An antibody Fv against a LuxR C-terminal-related transcriptional regulator

The starting design was an Fv set against a helical surface and adjoining loop of a LuxR C-terminal-related transcriptional regulator from Flavobacteriaceae. All structures here were predicted, and every change in binding was computed from those interfaces rather than measured.

Target: MNSQELAYSIKSLTPKEKSIVELIVLGNSTKQIAEKLFNSKRTIDTHRQNIAVKFNRCGQGRLFLFLIENKSRILKMLAPTTPPAFINNMNQSQYDSFSY

Starting design: VH: DVQLQESGPSLVKPSQTLSLTCSVTGDSDDFILWSWIRKFPGNRLEYMGYVLLVGGPFYNPSLKSRISITRDTSKNQYYLDLNSVTTEDTATYYCANHSGVYWGQGTLVTVSA VL: DIVLTQSPATLSVTPGNSVSLSCRASQSVDDTFHWYQQKSHESPRLLIKYASILMSGIPSRFRGRGRGTRFRLSINSVETEDFGMYFCQQSHDDLITFGGGTKLEIK

Predicted starting complex, target first:
Amino acid sequence: MNSQELAYSIKSLTPKEKSIVELIVLGNSTKQIAEKLFNSKRTIDTHRQNIAVKFNRCGQGRLFLFLIENKSRILKMLAPTTPPAFINNMNQSQYDSFSY
Amino acid sequence: DVQLQESGPSLVKPSQTLSLTCSVTGDSDDFILWSWIRKFPGNRLEYMGYVLLVGGPFYNPSLKSRISITRDTSKNQYYLDLNSVTTEDTATYYCANHSGVYWGQGTLVTVSA
Amino acid sequence: DIVLTQSPATLSVTPGNSVSLSCRASQSVDDTFHWYQQKSHESPRLLIKYASILMSGIPSRFRGRGRGTRFRLSINSVETEDFGMYFCQQSHDDLITFGGGTKLEIK
Repeated sequence: MNSQELAYSIKSLTPKEKSIVELIVLGNSTKQIAEKLFNSKRTIDTHRQNIAVKFNRCGQGRLFLFLIENKSRILKMLAPTTPPAFINNMNQSQYDSFSY
Repeated sequence: DVQLQESGPSLVKPSQTLSLTCSVTGDSDDFILWSWIRKFPGNRLEYMGYVLLVGGPFYNPSLKSRISITRDTSKNQYYLDLNSVTTEDTATYYCANHSGVYWGQGTLVTVSA
Repeated sequence: DIVLTQSPATLSVTPGNSVSLSCRASQSVDDTFHWYQQKSHESPRLLIKYASILMSGIPSRFRGRGRGTRFRLSINSVETEDFGMYFCQQSHDDLITFGGGTKLEIK
């Protein structure tokens, strides 16, 4: 998957799905993710299946292997562009256009 | 053991931005997800949102256009910004870990002209 | 949003008696449902997670049960330290919601 395809897949995630992807790449099992998100393992499994569809990585272990192999790229793409604290009074939309 | 402390102004004027800081100290194995919750006069609790280590936050949809939750991992601090406040935003604001085991003491913020 | 309806709004009890608090969800939350206590001038305290799991340090006189849409918190032999507010919470949905609370007060 090239960088454009990966960016598209990450952009398609809901906020909860982004949280789950982050926890996966940080090495959490589905049980650990459920505990951290204060949810059931069954609900987390459902979210992982939906994420797998969005990444076109359905099937045993395919999503997990893909996410781990691309950990640093995924973490960079998940990170928001947050303005430094001293410019918090600026328009947030102006800041969202600022690229790193 | 983990300790949380909210800080910020206790009085904010309507239309301004409410800004709070949560400072976290102590040893925490479950420090990854931190949340903001508020309690209105009359004891109604509202979940506001959470933030992770790296990724963007989750926000209560009713607040999405006005809320920003951020963190500074190097300082172990978590921030709440709520824009364009009204008197209806008067509440006690709490930071907590997402599973609700650790809570700050709460800080009352009054929105008044 | 999942609405949690707590009843009664206020429950008056003499210490030593037992009580039961109810919470009803507008749709199934399975067992992803929790109980908090909040005493005056204190922060909320998680009592019971996942409907029935008692948190460490919480007295065994507290008991939770339920699944789906109907949940109860029981307190056997209420002690004076138990008076205060009790809130239910669900975390089944992406958006966490709380019930309106039950005030437990001395009769």

Numbering is sequential along each chain. Binder residues carry VH or VL, and unlabelled ones belong to the target.

CDR-H2 lay across S19, E22 and L23, while VH H98 held L37. Next door, F38 was surrounded by VH S99 and VL H34, K49, Y50 and S91, with hydrogen bonds to the backbone of F38 and N39. This design was the first lead.

1. VH L53R, in CDR-H2, ranked worse than the start. The leucine had only grazed E22 and L26. Arginine might have paired with the glutamate, but the complex could not be placed reliably, and so faint an original contact does not explain the loss.

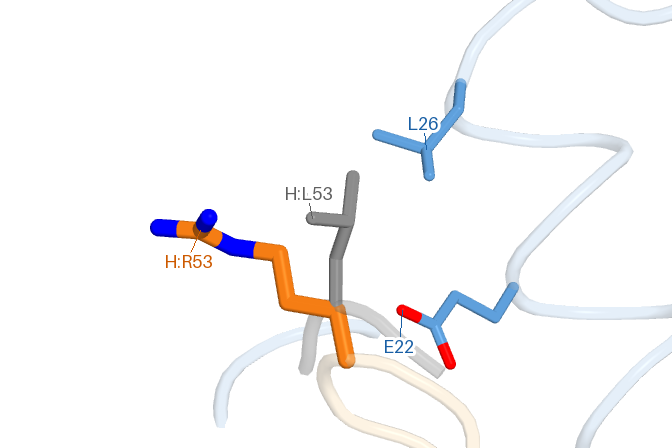
VH L53R beside target E22 and L26, with the old side chain gray, the new one orange and target residues blue. Only one of the repeated predictions is pictured each time, with dashes for its possible hydrogen bonds; the description keeps to bonds found in a majority of the models.

2. VH S99W + VL Y50L, in CDR-H3 and CDR-L2, also ranked worse. Both original residues touched F38, and the tyrosine hydrogen-bonded to the N39 backbone. No trustworthy pose emerged. Tryptophan may have crowded F38, and leucine has no hydroxyl to offer, so either could be responsible.

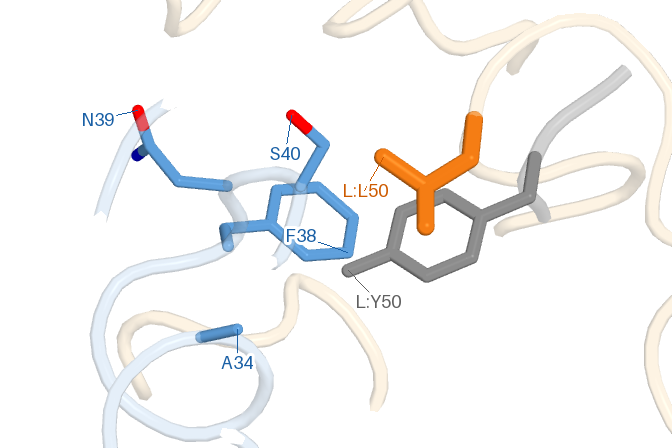
VL Y50L with target A34, F38, N39 and S40.

3. With VL H34R + S91F, in CDR-L1 and CDR-L3, the design ranked far worse. Both positions had lined the F38 site, and the serine also made hydrogen bonds to F38 and N39. The binding mode became uncertain, plausibly because two larger side chains, one charged, left little room for the target's ring.

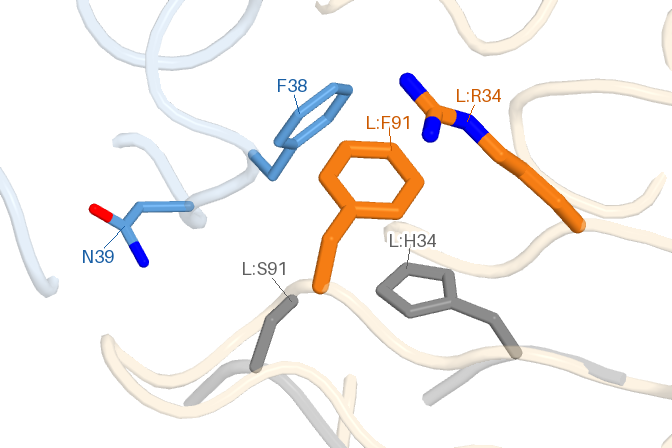
VL S91F and H34R near target F38 and N39.

4. The CDR-H2 pair VH L52D + V54I ranked far worse. The leucine had rested on S19, E22 and L23, and the valine on L75 and A79, with its backbone bonded to E22. The variant had no dependable pose. Putting a carboxylate beside E22 seems the likelier culprit, though neither mutation was tested alone.

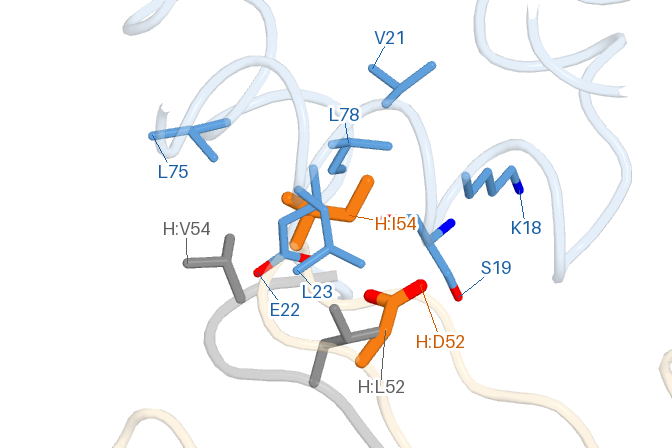
VH V54I and L52D, overlaid on the earlier pose, with target K18, S19, V21, E22, L23, L75 and L78.

5. VH D30E, in CDR-H1, left the ranking about the same. The aspartate had just brushed K36, and the longer glutamate found no lasting partner despite its complementary charge.

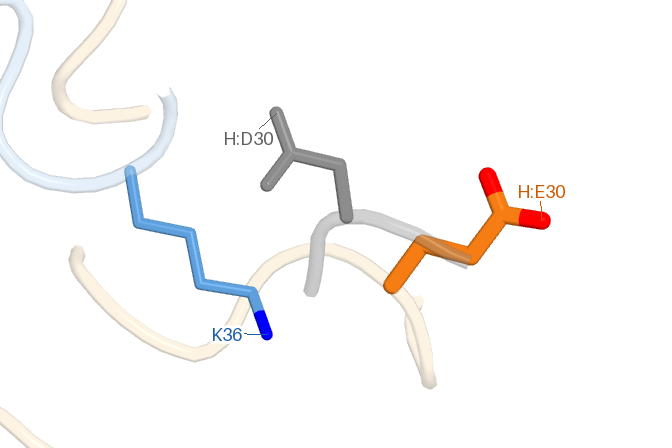
VH D30E near target K36.

6. VH G56K, in CDR-H2, ranked far worse. The glycine had made only glancing contact with L78, and with lysine the docking was unresolved. A long cationic side chain may fit poorly so close to K18.

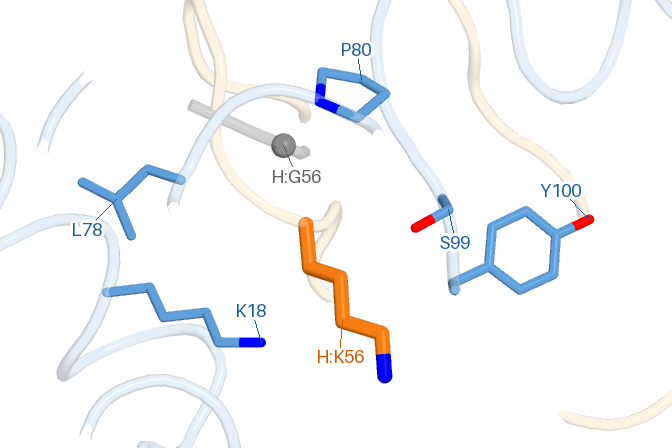
VH G56K with target K18, L78, P80, S99 and Y100.

7. VH G56T ranked far better and became the current lead. Where glycine had offered almost nothing, threonine packed against K18 and hydrogen-bonded to E22, although the VH G55 backbone gave up its own bond to E22. The position evidently had room for a side chain, and a short, neutral one with both a methyl and a hydroxyl seems to have suited the two charged neighbours.

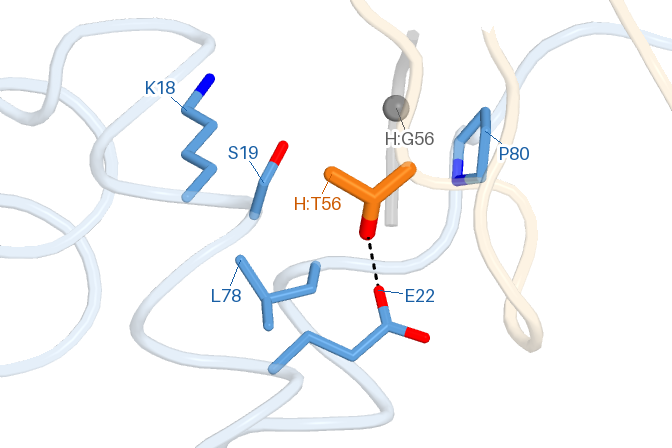
VH G56T with target K18, S19, E22, L78 and P80.

8. VH H98D, in CDR-H3, ranked far worse than the current lead. The histidine had lain against L37 and hydrogen-bonded to its backbone, whereas the aspartate gave no credible pose. A short carboxylate is probably a poor cover for a leucine.

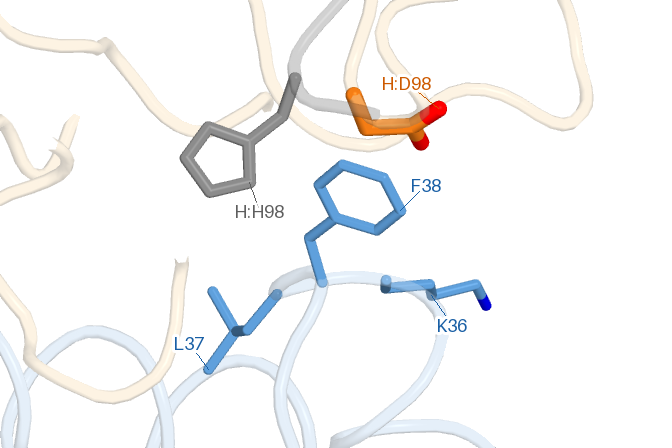
VH H98D, overlaid on the earlier pose, with target K36, L37 and F38.

9. One position along, VH S99D ranked far worse too. Aspartate still touched F38, as serine had, but the Fv shifted and VH L33 lost K36. The likely cost was holding a charge against an aromatic ring in a confined space.

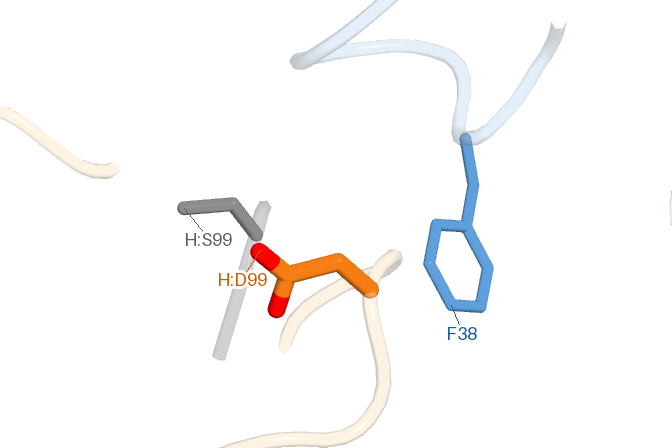
VH S99D beside target F38.

10. VH L53R + H98M ranked about level with the current lead. Arginine kept the L26 packing and backbone bond to E22 that the leucine made in this background. Methionine lost histidine's hydrogen bond but packed on both K36 and L37, suggesting that nonpolar coverage can serve here where aspartate could not. Elsewhere, VL D94 gained a backbone bond to K16 and VL T32 lost S40.

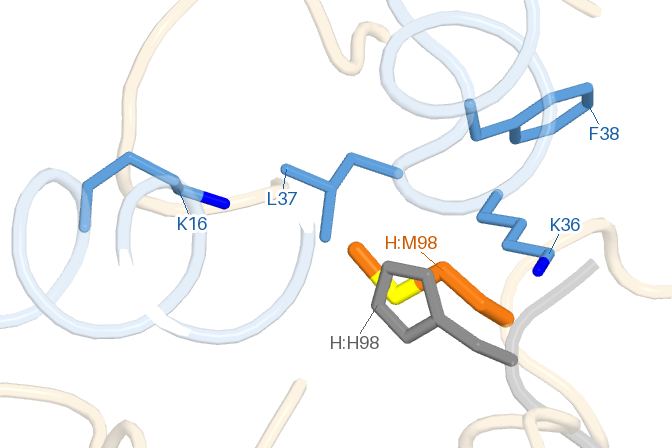
VH H98M with target K16, K36, L37 and F38.

11. VL D93S, in CDR-L3, made no real difference to the ranking. The aspartate had scarcely reached N39, and serine made no consistent contact. The pose moved, but this side chain appeared to contribute little.

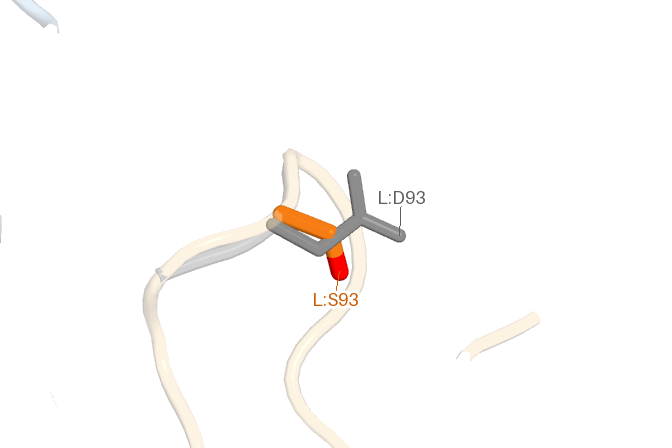
VL D93S, with no target residue close enough to be drawn.

12. VH P57K + VL H92Q, in CDR-H2 and CDR-L3, ranked worse. Lysine, like proline, only skimmed P15, while glutamine traded a backbone bond to N39 for a hydrogen bond to T43. VH T56 picked up S19 and VL T32 lost S40. Either the missing N39 bond or the loss of proline's rigidity could have mattered.

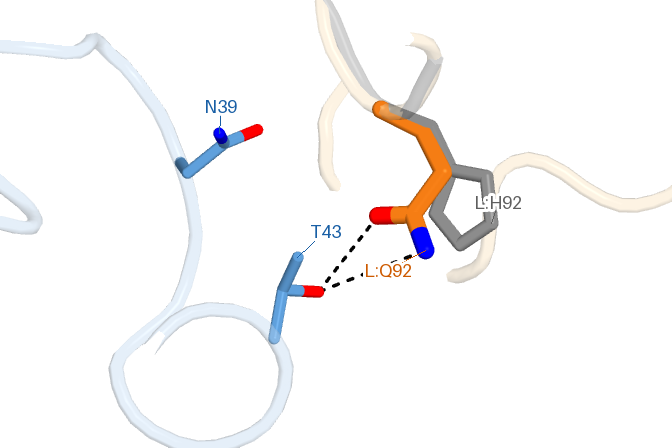
VL H92Q with target N39 and T43, the old binder overlaid on the new pose.

13. The combination VH S99L + VL S91T ranked far worse. Both serines had flanked F38, and their replacements left no convincing pose. Threonine retains a hydroxyl, so added bulk at one or both positions is a reasonable guess at the cause.

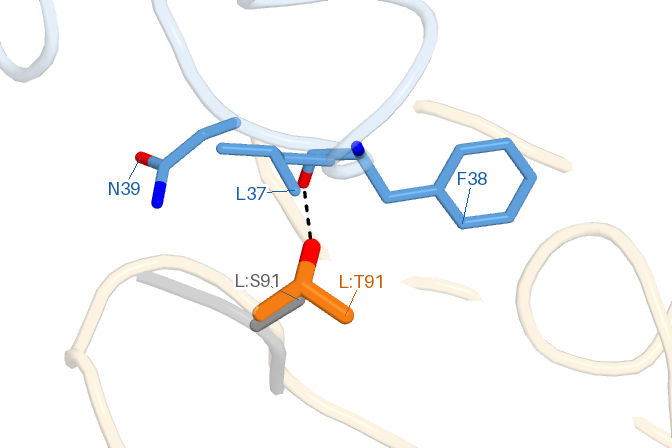
VL S91T with target L37, F38 and N39.

14. VH V54L + VL T32V, in CDR-H2 and CDR-L1, ranked better and took over as the current lead, carrying VH G56T forward. By now VH V54 packed only on E22. Leucine kept that contact and the backbone bond while reaching L26 and L75, a natural match for its longer hydrophobic side chain. VL V32 kept threonine's contact with N39 but not S40. VH Y50, VH F58 and VL D94 all gained interactions with K16, while VH L53 let go of E22 and L26. The leucine offers the readier explanation, but the credit belongs to the pair.

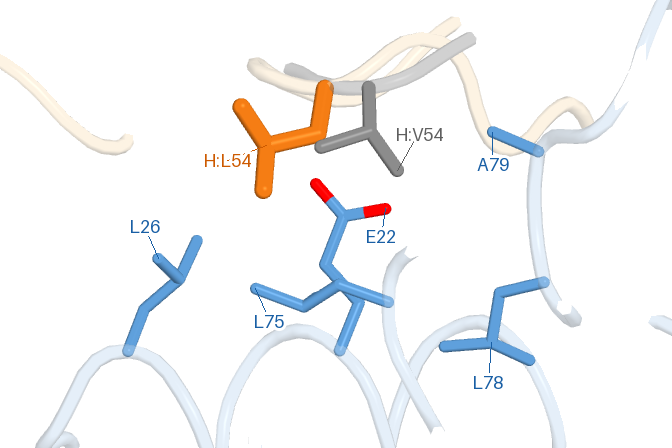
VH V54L with target E22, L26, L75, L78 and A79.

15. VH I32D + F58N, in CDR-H1 and CDR-H2, ranked far worse. Neither residue at VH 32 held a stable contact. The phenylalanine had covered P15 and K16, but asparagine only grazed them and S19. The pose shifted, VH Y50 lost its S19 packing, and both it and VL D94 lost their bonds to K16. The ring's broad face may have steadied this whole edge.

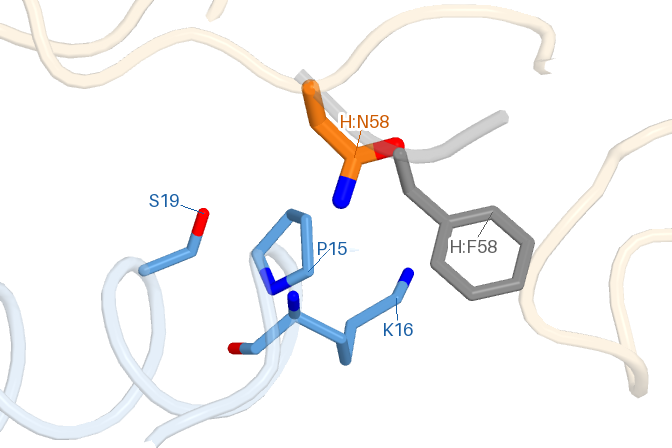
VH F58N with target P15, K16 and S19.

16. VH L33V + VL H92Q, in CDR-H1 and CDR-L3, ranked about the same as the current lead. Valine preserved leucine's packing on K36, and this time glutamine reached T43 without giving up the N39 backbone bond. VH L53 and T56 gained backbone bonds to E22, and the former regained L26. Lost K16 interactions at VH Y50, VH F58 and VL D94 may have offset this.

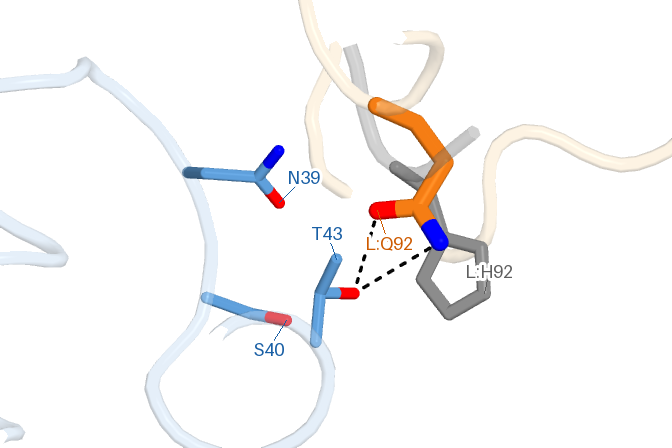
VL H92Q with target N39, S40 and T43.

17. On its own, VH I32D left the ranking essentially unchanged. Aspartate formed a salt bridge with K36 where isoleucine had no regular contact, and VH L53 regained its backbone bond to E22. An exposed ion pair may barely repay the cost of shedding water. This result points to VH F58N as the main liability in trial 15.

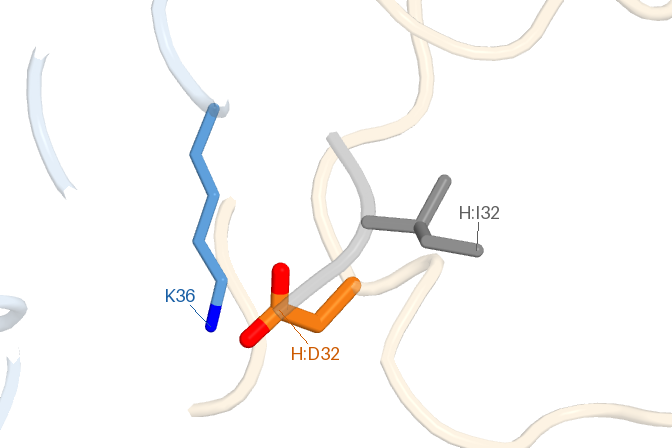
VH I32D with target K36.

18. VH L53R, now on the current lead, ranked neither better nor worse. Leucine had lightly touched E22 and L26, and arginine just reached E22 as the pose shifted. The penalty seen in trial 1 thus seemed to depend on the background.

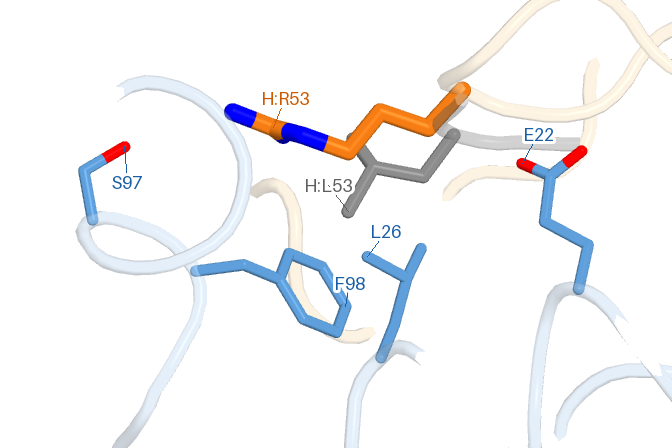
VH L53R with target E22, L26, S97 and F98.

The best design overall was that of trial 14, carrying VH V54L + G56T and VL T32V. It ranked far better than the start, and its interface was predicted with confidence.

Final design: VH: DVQLQESGPSLVKPSQTLSLTCSVTGDSDDFILWSWIRKFPGNRLEYMGYVLLLGTPFYNPSLKSRISITRDTSKNQYYLDLNSVTTEDTATYYCANHSGVYWGQGTLVTVSA VL: DIVLTQSPATLSVTPGNSVSLSCRASQSVDDVFHWYQQKSHESPRLLIKYASILMSGIPSRFRGRGRGTRFRLSINSVETEDFGMYFCQQSHDDLITFGGGTKLEIK

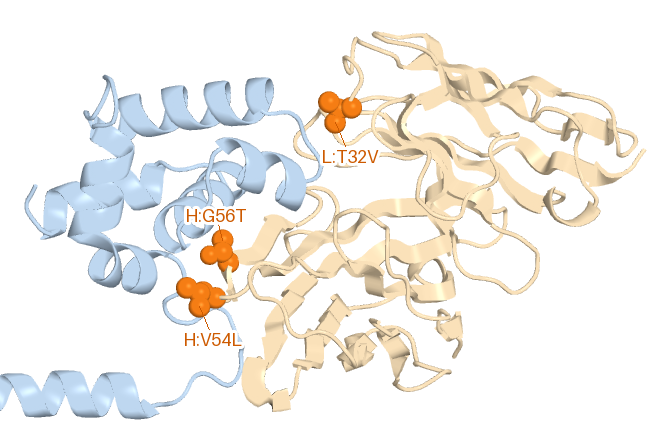
The final complex, with the target pale blue, the binder pale orange and side chains that differ from the start as orange spheres.

For this target, the predictions favor a snug site around F38, with small serines at VH 99 and VL 91, VL H34, K49 and Y50 alongside, and hydrogen bonds to the F38–N39 backbone. VH 98 should cover L37, as histidine did and methionine apparently could. On the helical face, the clearest preference is threonine at VH 56, between K18 and E22. Around it, the favored arrangement has leucines at VH 52 and 54, the latter reaching L26 and L75, VH Y50 bonded to K16 and S19, and an aromatic ring at VH 58 over P15 and K16.

The predictions argue against aspartate at VH 98 or 99, lysine at VH 56 and, less directly, aspartate at VH 52, a small polar residue at VH 58 or extra bulk around F38. Changes involving charged side chains at the rim, at VH 30, 32 and 53 or VL 93, brought no predicted gain in binding.